Redesigning a Nanobody Against a Yersinia AraC-Family Regulator

The surface covered by the nanobody is largely helical, with aromatic, aliphatic and charged side chains, and extends onto the target's N-terminal segment. The target is an AraC-family transcriptional regulator from Yersinia, possibly a single domain of it.

Target sequence: MAAELALSERTFLRHFCAATGQTPKIWLQHERMHKAKALLERDQINIAGIAEYCGFQTIEGFRNAFRQIVGITPAVYRRQFKYN

Starting nanobody: QVQLVESGGGLVQAGGSLRLSCAASGNFSSLHVMGWYRQTPGSQRELVATILIFGSGPAGNTNYVDSVKGRFTISGDNAKNTVYLQMSSLKPEDTAVYYCNLQFRDRSTRKFYEYWGQGTQVTVSS

All structures and binding outcomes here are computer predictions, not measurements. Residues are numbered sequentially along each chain, without an antibody numbering scheme. Each step alters the nanobody and is compared with the reference, the best design up to that point.

Step 1. T50→W replaces a CDR2 threonine that rests on target A19 and hydrogen-bonds to its backbone. For this variant, binding probably deteriorates, and the starting design remains the reference. No reliable binding mode emerges. Tryptophan is likely too bulky for a position so close to the target's main chain.

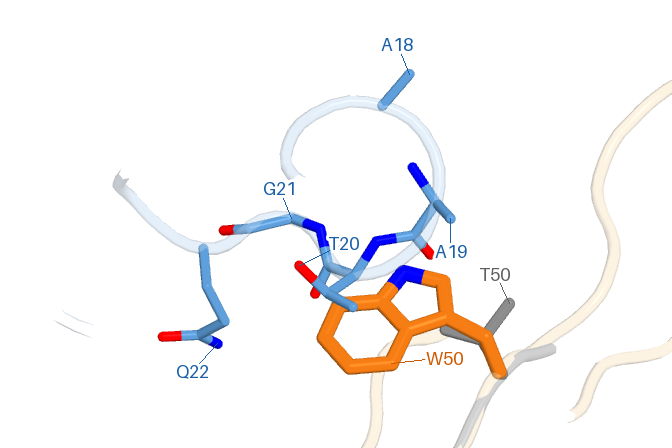
T50→W, laid onto the earlier design's pose near target A19, T20 and Q22, with the old side chain gray, the new one orange and target residues blue. Here and below, any dashes link polar atoms that lie close in one sampled model; a bond that most other predictions lack is treated as absent in the text.

Step 2. R110→G removes a CDR3 side chain that only grazes target L7. The variant should bind less tightly than the reference and is dropped. Its placement on the target becomes uncertain. So slight a contact does not explain the loss, though glycine may make the loop too flexible.

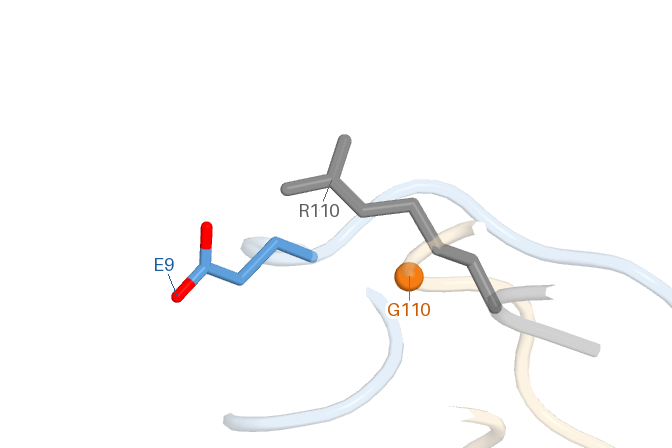
R110→G, shown with target E9.

Step 3. F54→M alters a CDR2 residue lying against target H30, M33, H34, K37 and I69. Versus the reference, it is predicted to bind better, and it becomes the new reference. Methionine keeps the contacts with H30, M33 and H34. Since the gain comes without new partners, its flexible chain may simply fit this patch more comfortably than a rigid ring.

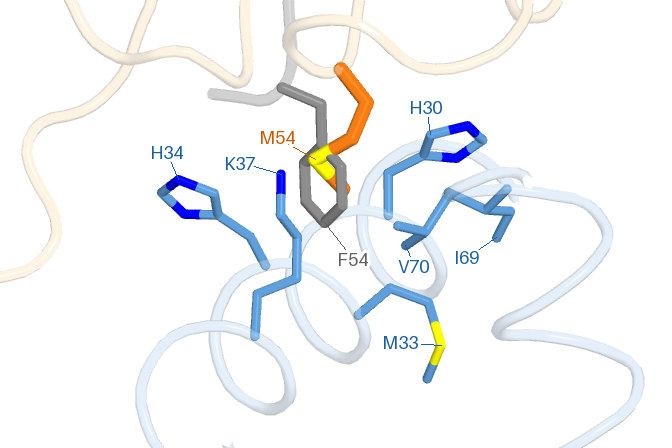
F54→M among target H30, M33, H34, K37, I69 and V70.

Step 4. T50→S + Q103→I + R107→Y changes CDR2 and CDR3 together. In the reference, T50 hydrogen-bonds to target Q22 and the T20 backbone, Q103 skims target A19 and T20, and R107 skims target E31. Binding probably improves, and all three replacements are carried forward.

The nanobody shifts on the target. S50 bonds to the A19 backbone, I103 meets F12, H15 and F16, and Y107 lies against E31 and H34 while hydrogen-bonding to E31. Framework Y37 trades its bond to target A19 for one to H15. Covering aromatic rings with isoleucine is a plausible benefit, but no single replacement can be credited.

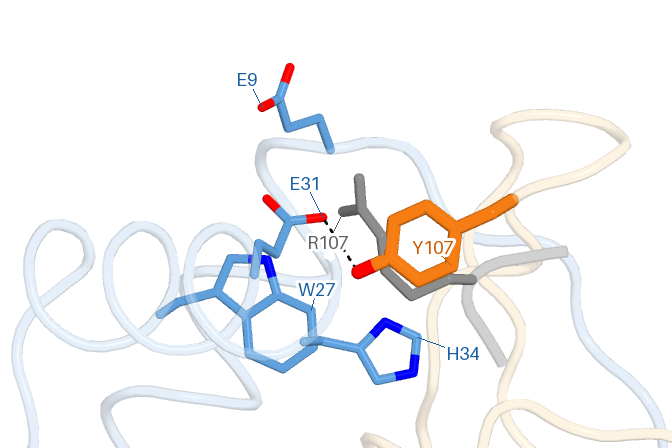
R107→Y, shown with target E9, W27, E31 and H34.

Step 5. Y113→L replaces a CDR3 ring that contacts target E4 and A6. The variant should bind more tightly and takes over as the reference. Leucine touches the same two residues, and the neighboring nanobody E114 gains contact with target L5. The smaller side chain may let the loop settle closer to this target strand.

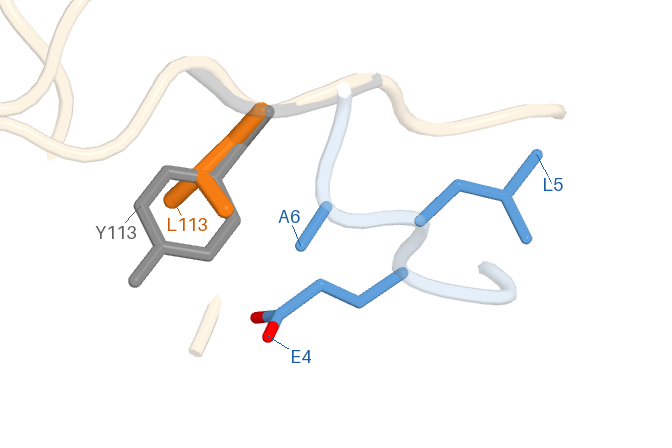
Y113→L beside target E4, L5 and A6.

Step 6. Y115→T shortens a CDR3 residue that touches target A2 and E4 and hydrogen-bonds to E4. Predicted binding is about equal to that of the reference, which is retained. Threonine only brushes A3 and E4, and two contacts lapse elsewhere, nanobody M54 with target I69 and E114 with target L5. The tyrosine's interactions apparently contribute little.

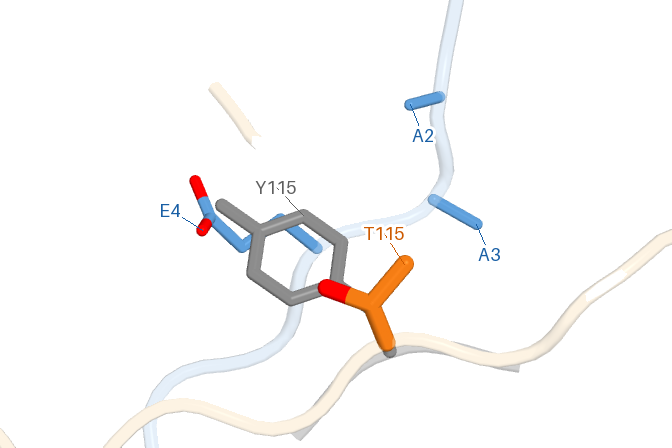
Y115→T beside target A2, A3 and E4.

Step 7. S30→R replaces a CDR1 serine that hydrogen-bonds to target H34. Binding probably weakens, so serine stays. Arginine gives up that bond for a salt bridge with target E41, and the nanobody's S56 backbone gains a bond to target K37. An exposed ion pair competes with water and restrains a long side chain, so it may be a poor exchange.

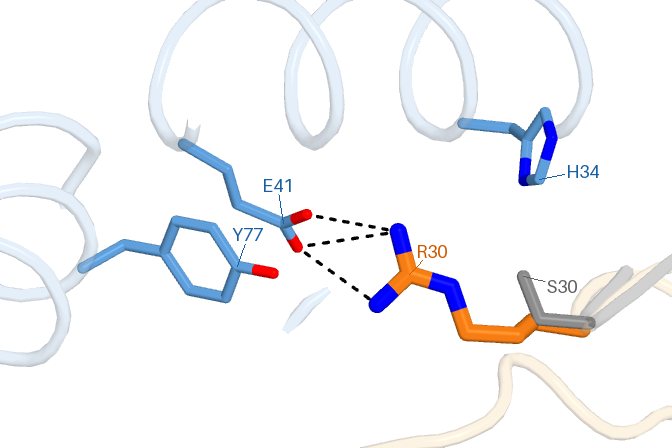
R→ for S at position 30, shown with target H34, E41 and Y77.

Step 8. Y107→P removes the CDR3 ring that covers target E31 and H34 and hydrogen-bonds to E31. The variant should bind less tightly and is set aside. Proline makes no lasting contact with the target. It lacks the tyrosine's reach and hydroxyl group, and may also distort the loop.

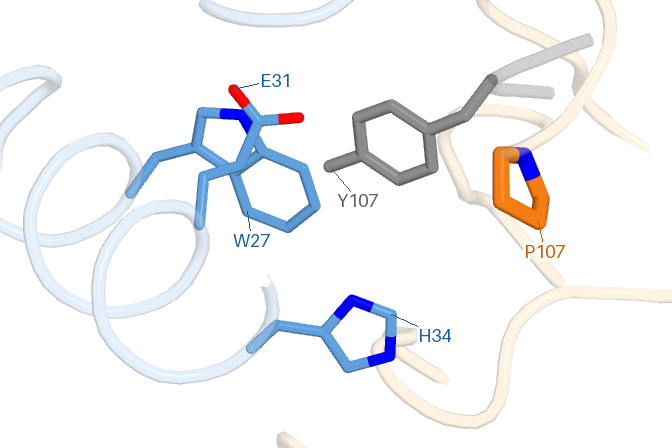
Y107→P, shown with target W27, E31 and H34.

Step 9. M54→I alters the CDR2 residue that, in the current reference, touches target H30, M33, H34 and I69 and bonds through its backbone to K37. Predicted binding is far worse, and methionine is kept. Isoleucine retains only H30 and the K37 bond, while nanobody L52 loses target F16. Shorter and branched at the β-carbon, it probably cannot span the patch as methionine and phenylalanine do.

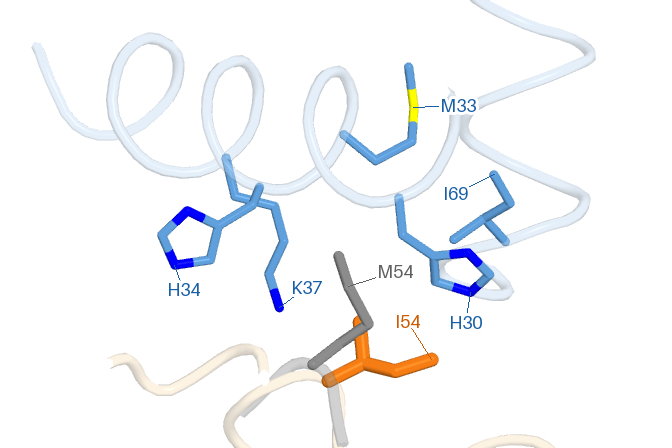
M54→I among target H30, M33, H34, K37 and I69.

Step 10. E114→S shortens a CDR3 residue that pairs backbone to backbone with target L5, touches L5, L7 and H15, and hydrogen-bonds to H15. Binding probably persists about unchanged, and the reference stands. Serine loses H15 but preserves the L5 backbone bond and the L7 contact. The main chain seems to matter more here than the carboxylate.

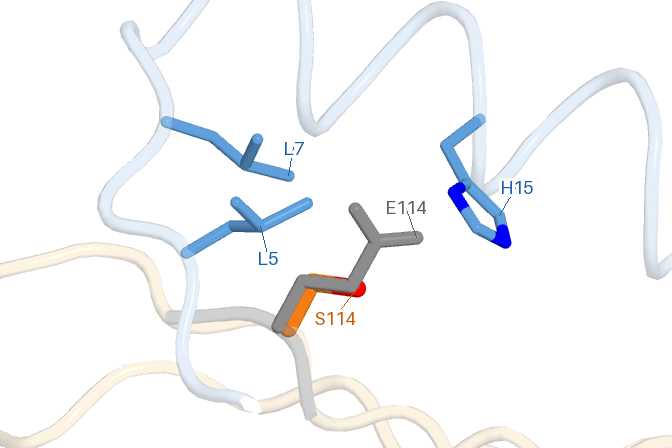
E114→S beside target L5, L7 and H15.

Step 11. L31→Y enlarges a CDR1 residue seated against target W27, H30, E31 and H34. The variant should bind much less tightly and is discarded. Tyrosine holds only W27 and H30. Nanobody R105 gains contact with W27, but S30, L52 and M54 lose target H34, H30 and M33, respectively. The ring likely pushes the neighboring loops out of position.

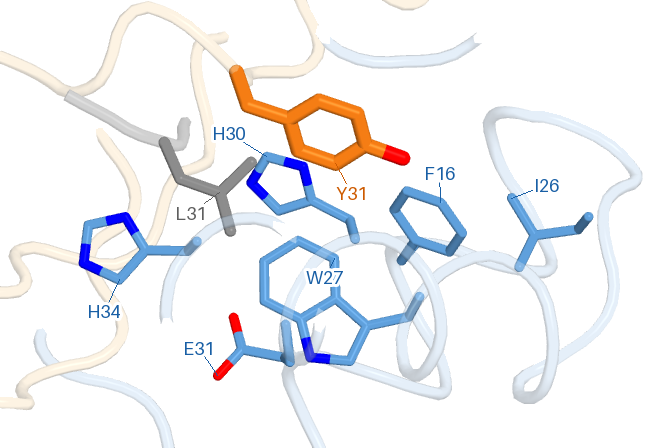
L31→Y among target F16, I26, W27, H30, E31 and H34.

Step 12. R105→Q neutralizes the CDR3 residue that forms a salt bridge with target E31. Versus the reference, predicted binding falls sharply, so arginine remains. The variant has no well-defined position on the target. Glutamine is shorter and uncharged, which suggests that this ion pair, located among other close contacts, helps anchor the nanobody.

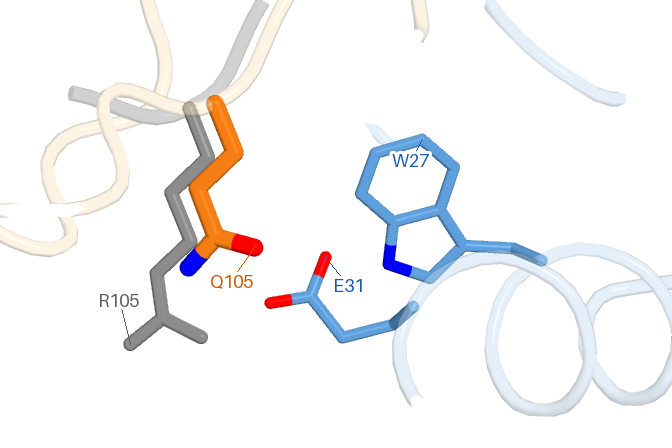
R105→Q, shown with target W27 and E31.

Step 13. S50→Y + S56→N + L113→I alters two CDR2 residues and one in CDR3. S50 bonds to the target's A19 backbone, S56 lightly touches target K37, V70 and Y77, and L113 rests on target E4 and A6. Binding probably deteriorates greatly, and none of the three is adopted. No dependable complex is predicted. Crowding at position 50 would agree with step 1, but the other replacements could also be responsible.

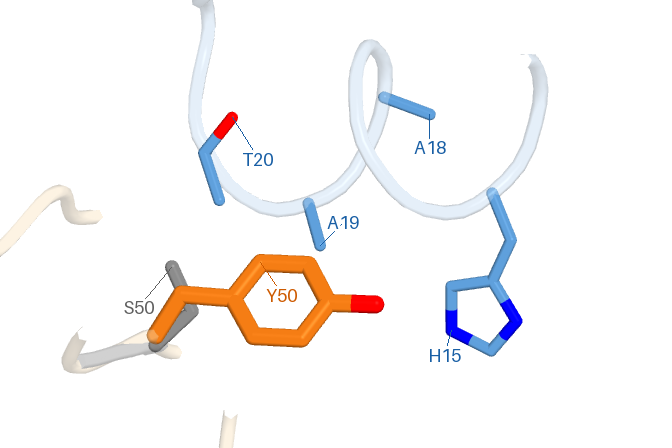
S50→Y, laid onto the earlier design's pose near target H15, A18, A19 and T20.

Step 14. L31→I swaps in an isomer of the CDR1 leucine that contacts target W27, H30, E31 and H34. The variant should bind far less tightly, and leucine is retained. Isoleucine reaches only H30 and H34. Nanobody S30 loses its bond to H34, and M54 loses M33 and H34. Together with step 11, this suggests that the site selects for shape, and hydrophobicity alone is insufficient.

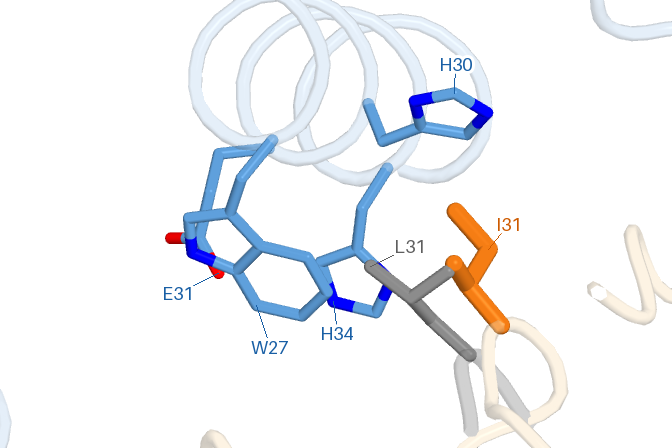
L31→I among target W27, H30, E31 and H34.

Step 15. S50→T + I103→V + F104→Y makes three conservative changes in CDR2 and CDR3. S50 bonds to the target's A19 backbone, I103 covers target F12, H15 and F16, and F104 just reaches target F12. Predicted binding is much worse, leaving the reference unchanged. The variant cannot be placed with confidence. Valine may underfill the aromatic patch, but the effects are inseparable, and threonine was accommodated at position 50 in earlier designs.

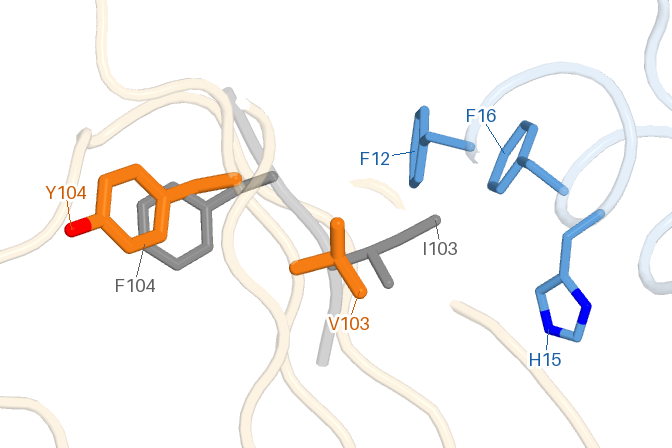
I103→V + F104→Y beside target F12, H15 and F16.

Step 16. F112→Y adds a hydroxyl to a CDR3 residue that touches target L7, E9 and F12 and pairs with the L7 backbone. Binding probably stays about the same, and the replacement is not taken up. Tyrosine keeps these contacts and adds a hydrogen bond to E9, which may do no more than replace bonds to water.

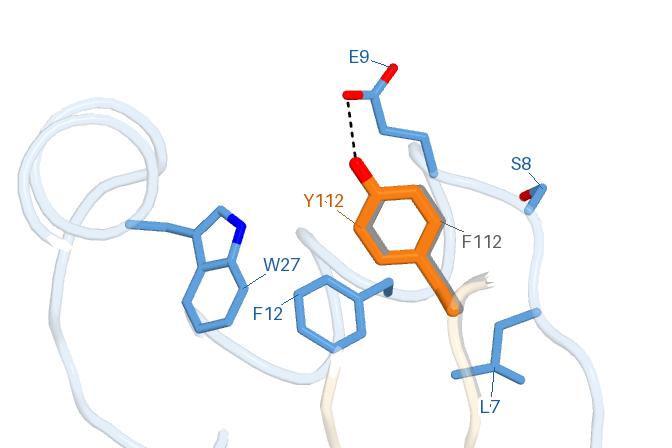
F112→Y among target L7, S8, E9, F12 and W27.

The best design overall is the one from step 5, carrying T50→S + F54→M + Q103→I + R107→Y + Y113→L. It is predicted to bind far better than the starting nanobody, although confidence in its modelled interface is only moderate.

Final nanobody: QVQLVESGGGLVQAGGSLRLSCAASGNFSSLHVMGWYRQTPGSQRELVASILIMGSGPAGNTNYVDSVKGRFTISGDNAKNTVYLQMSSLKPEDTAVYYCNLIFRDYSTRKFLEYWGQGTQVTVSS

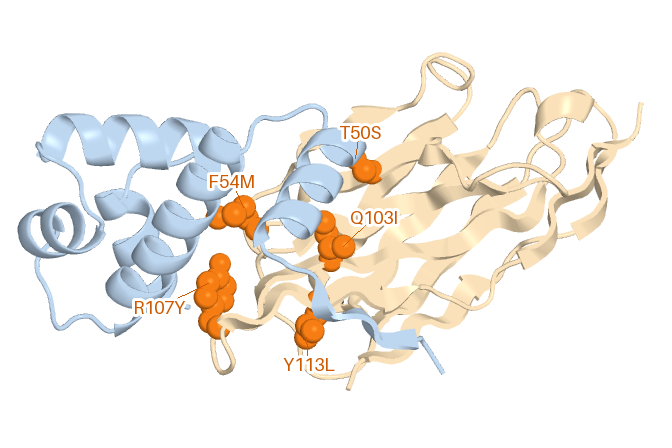
The whole final complex, with the target pale blue, the nanobody pale orange and the side chains that differ from the start as orange spheres.

For this target, the predictions favor closely fitted side chains on the helical surface around W27, H30, E31, M33 and H34. The nanobody is best served there by leucine at 31, flexible methionine at 54, serine at 30 to bond with H34, and arginine at 105 and tyrosine at 107 to engage E31. They also favor a small hydroxyl-bearing residue at 50 against target A19 and isoleucine at 103 against target F12, H15 and F16, although that pair was adopted as part of a group.

Along the target's N-terminal strand, the preferred arrangement has backbone pairing from nanobody positions 112, 114 and 116, with leucine at 113. The side chains at 112, 114 and 115 allow some latitude. The predictions argue against bulky rings at 31 or 50, isoleucine at 31 or 54, arginine at 30, loss of the charge at 105, proline at 107 and glycine at 110.